A tyrosine in a loop of the target is the landmark of this site, an aromatic ring with polar and charged neighbours. The target is a DUF4145 domain-containing protein from Alphaproteobacteria, and the binder is a 64-residue minibinder. Everything below, structures and outcomes alike, came out of computation; no assay was run, and whether any of these designs binds is unknown.

Target sequence: MARSKPENIYTTGADFARMFGRMEHALKRSGYLKADRKDAQADWAAYAKSLGAPFFDMVVANGIAKTLIGEPPRKLLADGLEWGPEHPAPLKNVAELIIEGVCRVRNSLIHGEKFVATGQWERDGQLVRDAFAVLIAAAEFAGPIKESNRPSQENARTKV

Starting design: VSEEEEEAQFLQYSKLFLKVLERRKGPDSEEARELARAIREAERGGRPDFERLAEVMHEGIESL

Co-folded model of the target and the binder:
Amino acid sequence: MARSKPENIYTTGADFARMFGRMEHALKRSGYLKADRKDAQADWAAYAKSLGAPFFDMVVANGIAKTLIGEPPRKLLADGLEWGPEHPAPLKNVAELIIEGVCRVRNSLIHGEKFVATGQWERDGQLVRDAFAVLIAAAEFAGPIKESNRPSQENARTKV
Amino acid sequence: VSEEEEEAQFLQYSKLFLKVLERRKGPDSEEARELARAIREAERGGRPDFERLAEVMHEGIESL
């Protein structure tokens, strides 16, 4: 009779948030900064571009984030009073995976908005697990930009 | 959705994190060795071994 310490031990919101923060810090230090903000803010879109299509293809091929890709989180529209489509289209590329997937899950988690509004706790938990897996996979795939200290091994590097 | 799928997914990204941890702390680090052991035990065990793996993953992330 297995029983998780929280309702689901595989939903690691705190660990996801911590990993996200560490990667965000590394992106800022590596120069992935949004140009039009007063505070230094990580440019996750630029990071997604640097990972490129090979990363998205690897995530799909290994089945890393099936729910996040196939059933991505709904947006809260800019006026704050409406939700986007209840069933948003599947994510199609690395930019959408990072921005419309991982970053949206993180924002919703720290603001507590869409998970409560949907009432679908099992799917929301799977979205968090998938987003965490994508973060870990990204860190392993290319690492935060400073992984170039590995001796003599050539890394596949996508510049755009 | 099934618990078996969640376990498989958790194992999958735990193994990826092990590679990250080995790069950051060294493959001989206590953190990397403990995670590698927890992964092997979870592969052979049931829910209590997955609960231990979750604790070790948390500690590994904290160590970064």

The landmark tyrosine is the target's Y10. In the starting design it was met by four binder residues: E6, E7 and F10 on helix 1, and F50 on helix 3. Helix 1 carried most of the interface. E6 paired with the target's R129, Q9 hydrogen-bonded to Q126, and Q12 reached the backbone of N62. Further along, Y13, L16 and F17 covered a mostly nonpolar stretch, F132, A133, I136 and A137, before K19, V20 and R23 met the target's E140. Helix 3 added E51 on I9, H58 on D15, I61 on D15, R18 and F132, and E62 in a salt bridge with R18. Each design below was compared with the parent sequence, meaning the best design up to that point.

The first design carried the edit L64A, at the binder's last residue, in the loop after helix 3. The modelled interface deteriorated sharply, and the parent sequence stayed as it was. L64 had made only light contact with the target's M19 and R22. With alanine there, the model no longer placed the binder with confidence, so there were no new contacts to read. Alanine offers much less nonpolar surface than leucine, which may be part of the reason, though such a light contact does not explain so large a drop.

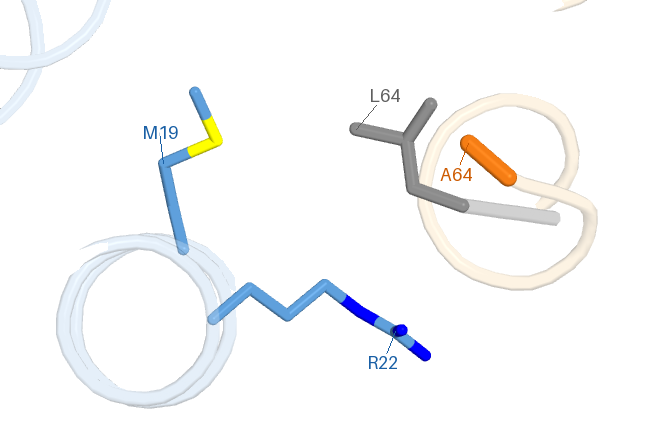
Close-up of L64A laid onto the parent's pose, with the old side chain in gray, the new one in orange and the target's M19 and R22 in blue. In every panel, a dashed line is a polar contact in that particular model; the description keeps to bonds found in a majority of the models.

Next came A54L, in the middle of helix 3. The modelled interface deteriorated, and the edit was dropped. A54 had rested lightly against the target's I9, a nonpolar contact that a larger nonpolar side chain might have been thought to extend. Instead the prediction lost its confident placement. Leucine's extra bulk was possibly too much for this spot.

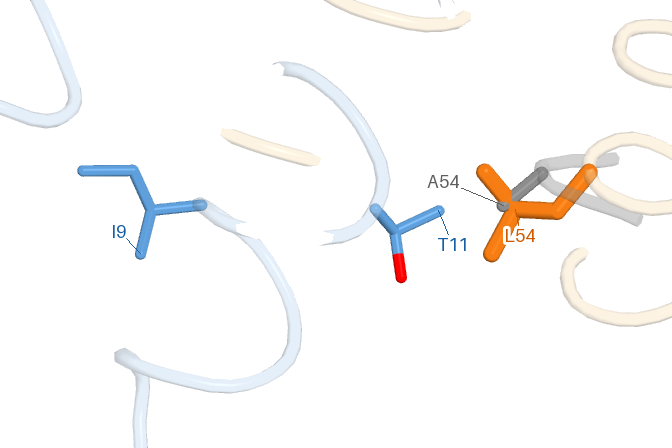
Close-up of A54L, with the target's I9 and T11.

The edit L16V followed, on the face of helix 1 that met the target's helices. The modelled interface deteriorated sharply, so leucine stayed in the parent sequence. L16 had packed against the target's A137. Valine is also nonpolar but smaller, and the model found no placement it could trust. The likeliest reading is that the shorter side chain filled the space less well.

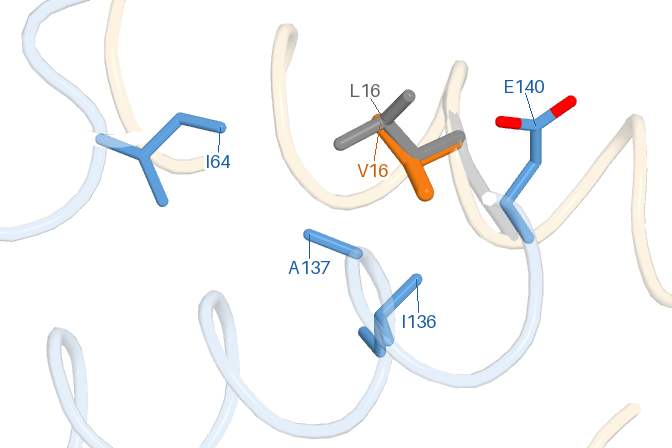
Close-up of L16V laid onto the parent's pose, with the target's I64, I136, A137 and E140.

One design joined two edits, V20T/I61L, the first on helix 1 and the second on helix 3. The modelled interface deteriorated sharply, and neither edit was kept. V20 had packed on the target's A139 and E140, while I61 had packed on D15, R18 and F132. No reliable pose came back for the pair. Threonine is more polar than valine, and leucine is shaped differently from isoleucine, but the two changes were made together and the blame cannot be divided between them.

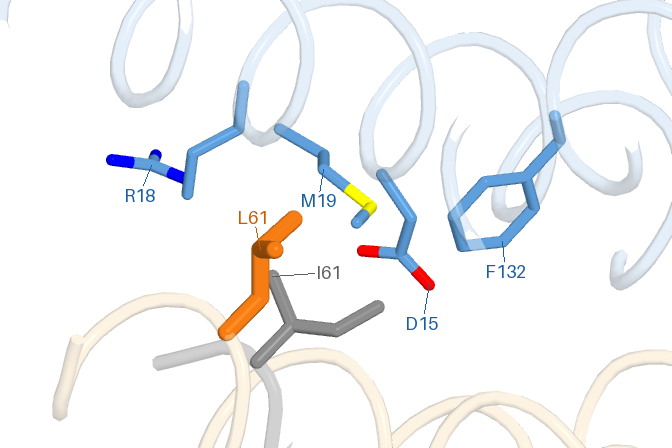
Close-up of I61L, with the target's D15, R18, M19 and F132.

Two helix 1 residues changed in F17Y/R23F. The modelled interface deteriorated sharply, and the parent sequence was unchanged. F17 had packed on the target's I136. R23 had held E140 twice over, with a salt bridge and a hydrogen bond to its backbone. Phenylalanine at 23 could offer neither, which may have weighed heavily, but the added hydroxyl at 17 may have mattered too. The model gave no dependable pose from which to tell.

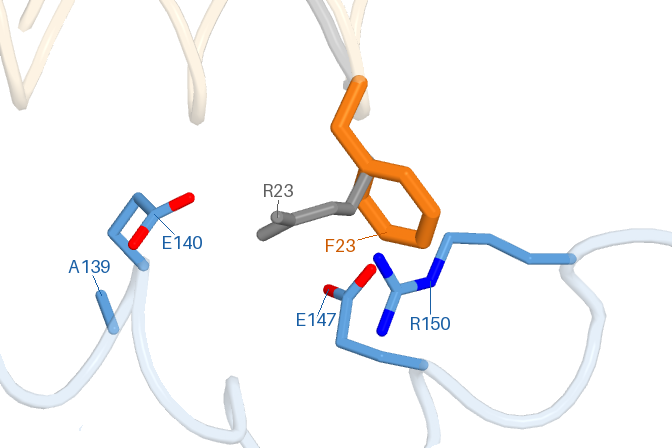
Close-up of R23F laid onto the parent's pose, with the target's A139, E140, E147 and R150.

F17V changed that phenylalanine alone. The modelled interface deteriorated sharply, and F17 remained. The aromatic ring had packed on the target's I136, and valine kept the nonpolar character but not the size. Again the binder could not be placed with confidence. A probable reason is the loss of nonpolar surface against the isoleucine.

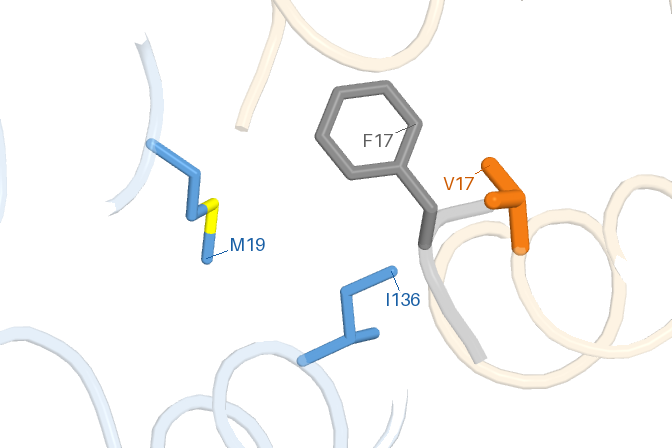
Close-up of F17V, with the target's M19 and I136.

The edit Q9A lay nearer the start of helix 1. The modelled interface deteriorated sharply, and glutamine was retained. Q9 had hydrogen-bonded to the target's Q126, one polar side chain meeting another. Alanine's side chain cannot form a hydrogen bond, and the prediction lost its footing. The missing partner for Q126 is a reasonable explanation, though not one the model could show directly.

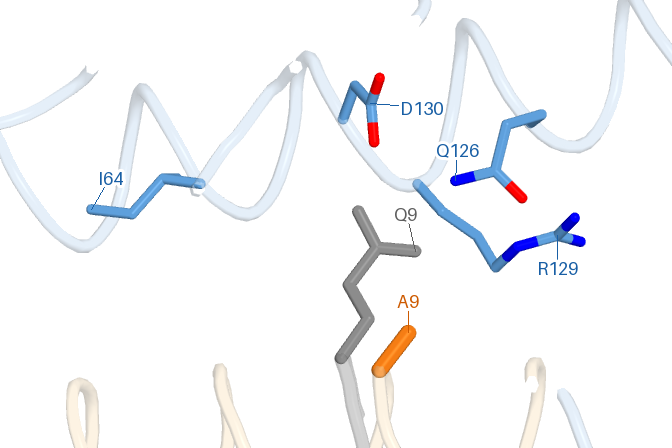
Close-up of Q9A, with the target's I64, Q126, R129 and D130.

L64H returned to the binder's last residue. The modelled interface deteriorated sharply, and the leucine stayed. Its light contact with the target's M19 and R22 was again the only one on record at this position. Histidine is larger than alanine but much more polar than leucine, and it too left the model without a confident placement. Together with L64A, this suggests that the end of the chain called for a sizeable nonpolar side chain.

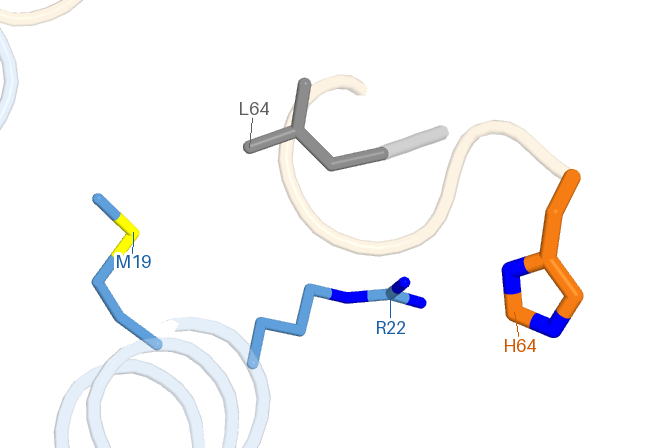
Close-up of L64H laid onto the parent's pose, with the target's M19 and R22.

At L16, the edit was now L16F. The modelled interface deteriorated sharply, and the parent sequence kept its leucine. L16 sat against the small target residue A137. Phenylalanine is bigger than leucine, where valine had been smaller, and neither gave a trustworthy pose. The two results together hint that this position was sensitive to size in both directions.

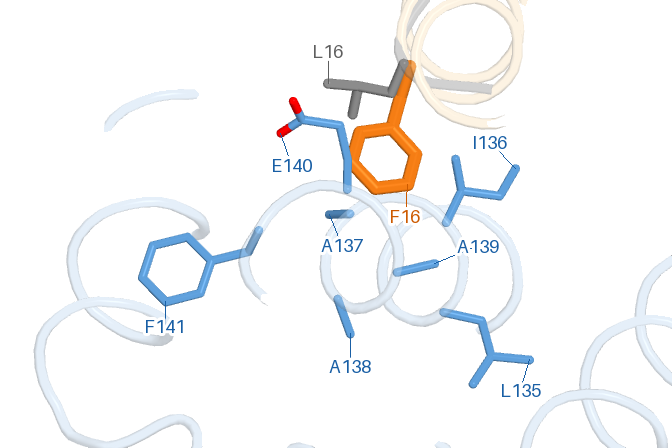
Close-up of L16F laid onto the parent's pose, with the target's L135, I136, A137, A138, A139, E140 and F141.

Another design paired E7N/R24A, near the two ends of helix 1. The modelled interface improved, and both edits were carried into the parent sequence. E7 had packed on the target's Y10, and N7 made no steady contact. R24 had only brushed E147, and A24 brushed K146 and E147. Elsewhere, E6 and F50 no longer packed on Y10, nor E51 on I9. The listed contacts became fewer, so they do not explain the gain, and nothing here showed which of the two edits brought it.

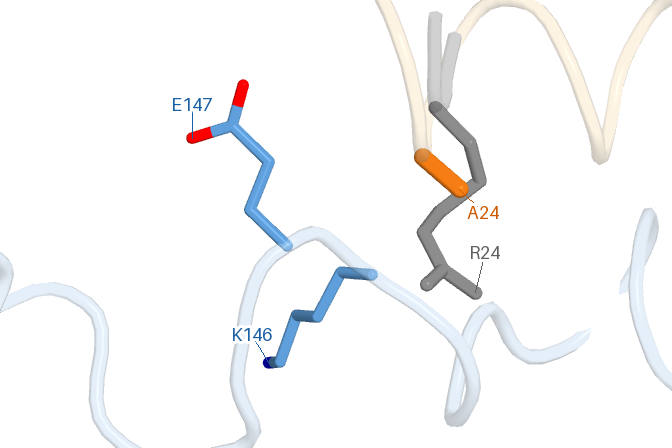
Close-up of R24A, with the target's K146 and E147.

Q12V was then made on the new parent, in the middle of the helix 1 face. The modelled interface deteriorated sharply, and Q12 was kept. The glutamine's side chain had hydrogen-bonded to the backbone of the target's N62. Valine is nonpolar and cannot replace that bond, and no confident placement was recovered. As at Q9, losing a polar side chain that had a defined partner is the plainest explanation.

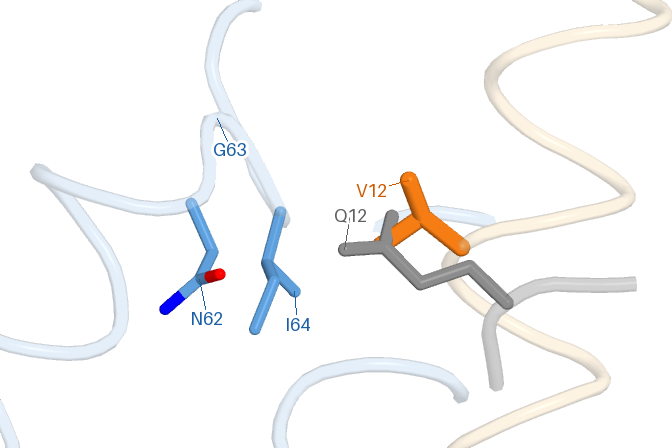
Close-up of Q12V, with the target's N62, G63 and I64.

E6L exchanged a charged residue for a nonpolar one near the start of helix 1. The modelled interface improved, and L6 joined the parent sequence. E6 had packed on the target's R129 and formed a salt bridge with it. L6 gave up the salt bridge but still packed on R129, and it also packed on Y10. N7 next door now hydrogen-bonded to Y10. Nonpolar contact with the tyrosine ring may have been worth more here than the lost charge pair.

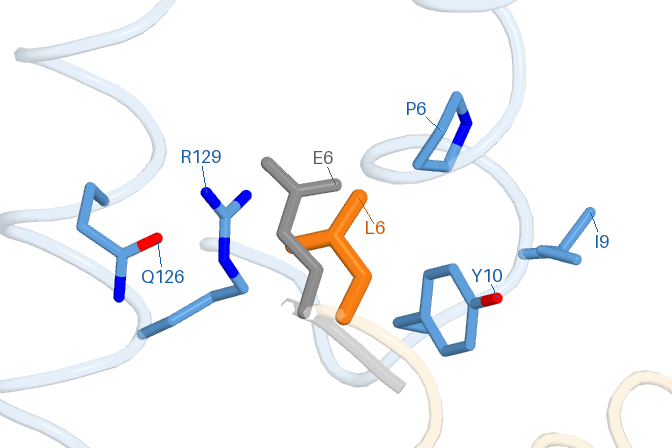
Close-up of E6L, with the target's P6, I9, Y10, Q126 and R129.

The edit Y13R put a positive charge where helix 1 met nonpolar target residues. The modelled interface improved, and R13 entered the parent sequence. Y13 had packed on the target's F132, A133 and I136, and R13 packed on the same three. The one listed gain was elsewhere, with A54 now packing on I9. Arginine has a long side chain that is partly nonpolar, which may be how it kept those contacts, but the contacts do not show why it did better than tyrosine.

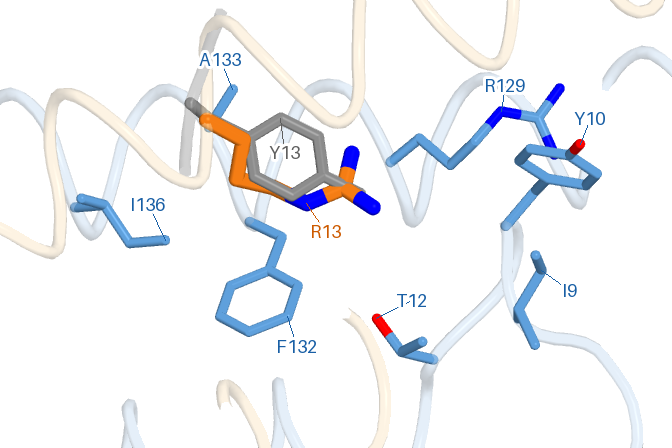
Close-up of Y13R, with the target's I9, Y10, T12, R129, F132, A133 and I136.

R23K swapped one positive charge for another near the end of helix 1. The modelled interface held level, so the parent sequence kept its arginine. R23 had bonded to the backbone of the target's A139 and E140, formed a salt bridge with E140 and packed on E147. K23 kept the salt bridge and the bond to the backbone of E140, but lost the other two contacts. The charge facing E140 was probably the part that counted most.

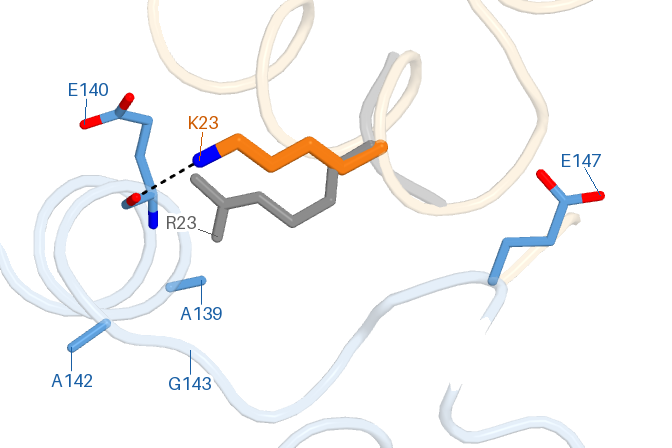
Close-up of R23K, with the target's A139, E140, A142, G143 and E147.

N7L/E59Y combined an edit on helix 1 with one on helix 3. The modelled interface deteriorated, and both were discarded. N7 had hydrogen-bonded to the target's Y10 and packed on it, whereas L7 only grazed I9 and Y10. Position 59 made no steady contact before or after. L16 gained packing on I136 and E140, but Q12 lost its bond to the backbone of N62, R23 its bond to the backbone of A139, and H58 its packing on D15. The loss of the polar contact at Y10 fits the result, though E59Y cannot be ruled out as a contributor.

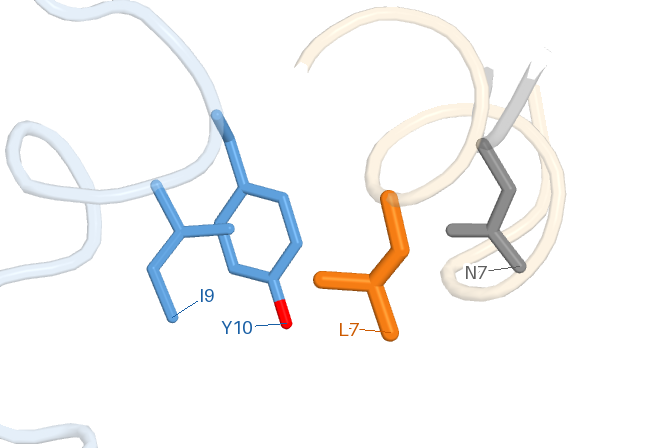
Close-up of N7L, with the target's I9 and Y10.

The edit E51F placed an aromatic residue on helix 3. The modelled interface deteriorated, and E51 stayed. Both residues packed on the target's I9, so the local contact looked the same. Q9 gained a hydrogen bond to R129, and R23 gained packing on G143 and P144. Against that, R23 lost its bond to the backbone of A139, R47 its packing on I9, and L64 its packing on M19. The contacts moved both ways and do not settle the cause.

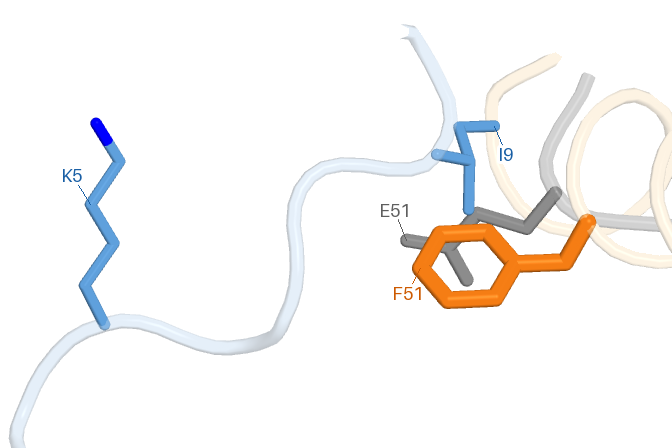
Close-up of E51F, with the target's K5 and I9.

L6F/F17Q altered two nonpolar positions on helix 1. The modelled interface deteriorated sharply, and the parent sequence was left alone. L6 had packed on the target's Y10 and R129, and F17 on M19 and I136. Glutamine brought polarity to a nonpolar contact, a likely source of trouble, since F17V had also failed to hold a confident pose. Whether phenylalanine at 6 did any harm of its own was not shown.

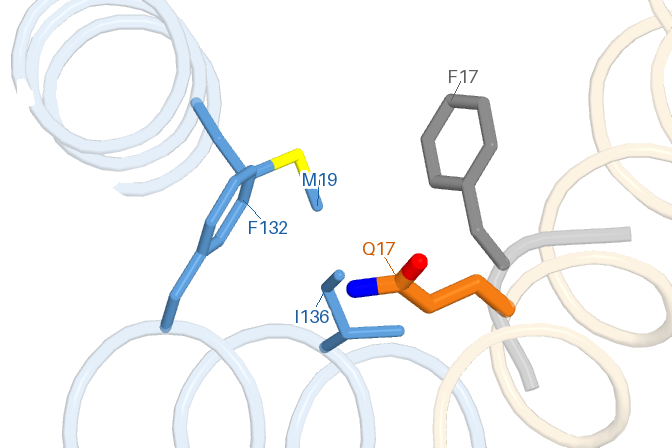
Close-up of F17Q laid onto the parent's pose, with the target's M19, F132 and I136.

Two more helix 1 positions changed together in R13L/A24I. The modelled interface deteriorated, and neither edit was adopted. L13 packed on the same target residues as R13: F132, A133 and I136. I24 packed on I145, where A24 had only brushed I145 and K146, and F50 regained its packing on Y10. In exchange, F17 lost M19 and A54 lost I9. Added nonpolar contact did not pay here, and the two edits could not be told apart.

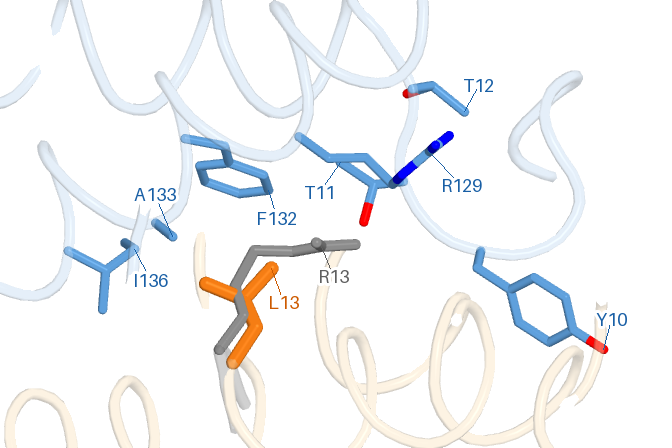
Close-up of R13L, with the target's Y10, T11, T12, R129, F132, A133 and I136.

F17R then changed F17 by itself. The modelled interface deteriorated sharply, and the phenylalanine was kept. The ring had packed on the target's M19 and I136, both nonpolar. Arginine is long enough to reach far but carries a charge, and no confident placement survived. A charge set against those two side chains is the likely problem.

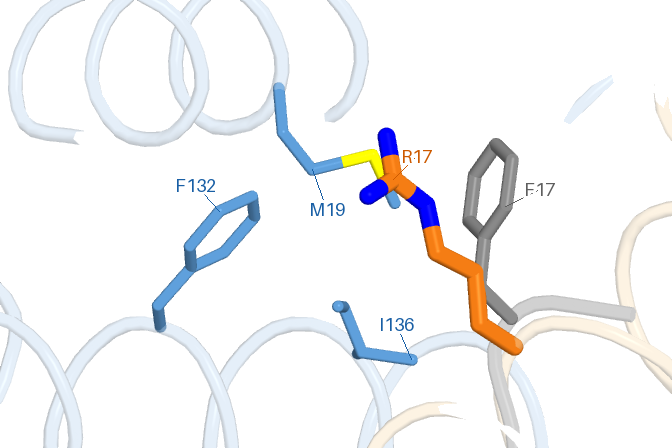
Close-up of F17R laid onto the parent's pose, with the target's M19, F132 and I136.

The overall best was therefore the parent sequence as it stood after Y13R, with L6, N7, R13 and A24 in place of the original E6, E7, Y13 and R24. Its modelled interface improved by a large margin on the starting design, and its predicted pose was confident.

Final design: VSEEELNAQFLQRSKLFLKVLERAKGPDSEEARELARAIREAERGGRPDFERLAEVMHEGIESL

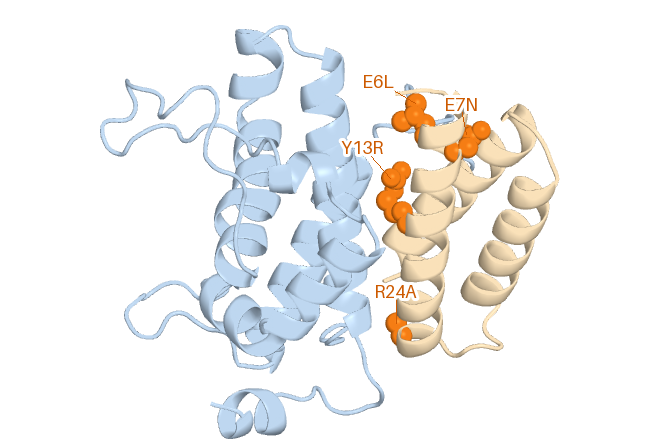
The whole final complex, with the target in pale blue, the binder in pale orange and the side chains that differ from the start as orange spheres.

What the predictions favor for this target is a helix that sorts its side chains by what they face. Against the nonpolar patch, position 17 wanted phenylalanine: valine and arginine each failed alone, and tyrosine and glutamine failed in company. Position 16 wanted leucine, with valine and phenylalanine both doing badly. Position 13 did best with arginine, which improved on tyrosine; leucine there did worse, but only alongside A24I.

The polar positions called for side chains that could serve a particular partner. Glutamine at 9 for the target's Q126 and glutamine at 12 for the backbone of N62 both looked hard to replace with nonpolar residues. Position 23 wanted a positive charge for E140, and lysine did about as well as arginine. Around Y10, leucine at 6 was favored over glutamate, and asparagine at 7 appeared better than leucine, with the doubt that E59Y came along.

On helix 3, position 54 favored a small residue beside I9, and glutamate at 51 was preferred to phenylalanine. At the end of the chain, leucine at 64 was favored over alanine and histidine; in the final design it packed on M19, R22 and I145. I61, against D15, R18, M19 and F132, and V20, against A139 and E140, were changed only together, so they are best left alone without claiming that either is essential. K19, H58 and E62 also touched the target but were never varied.

The things to avoid are trimming or charging the nonpolar contacts at 17, removing the glutamines, and adding bulk at 54. Counting contacts is a poor guide as well: E7N/R24A improved the prediction while losing several, and R13L/A24I made it worse while gaining some.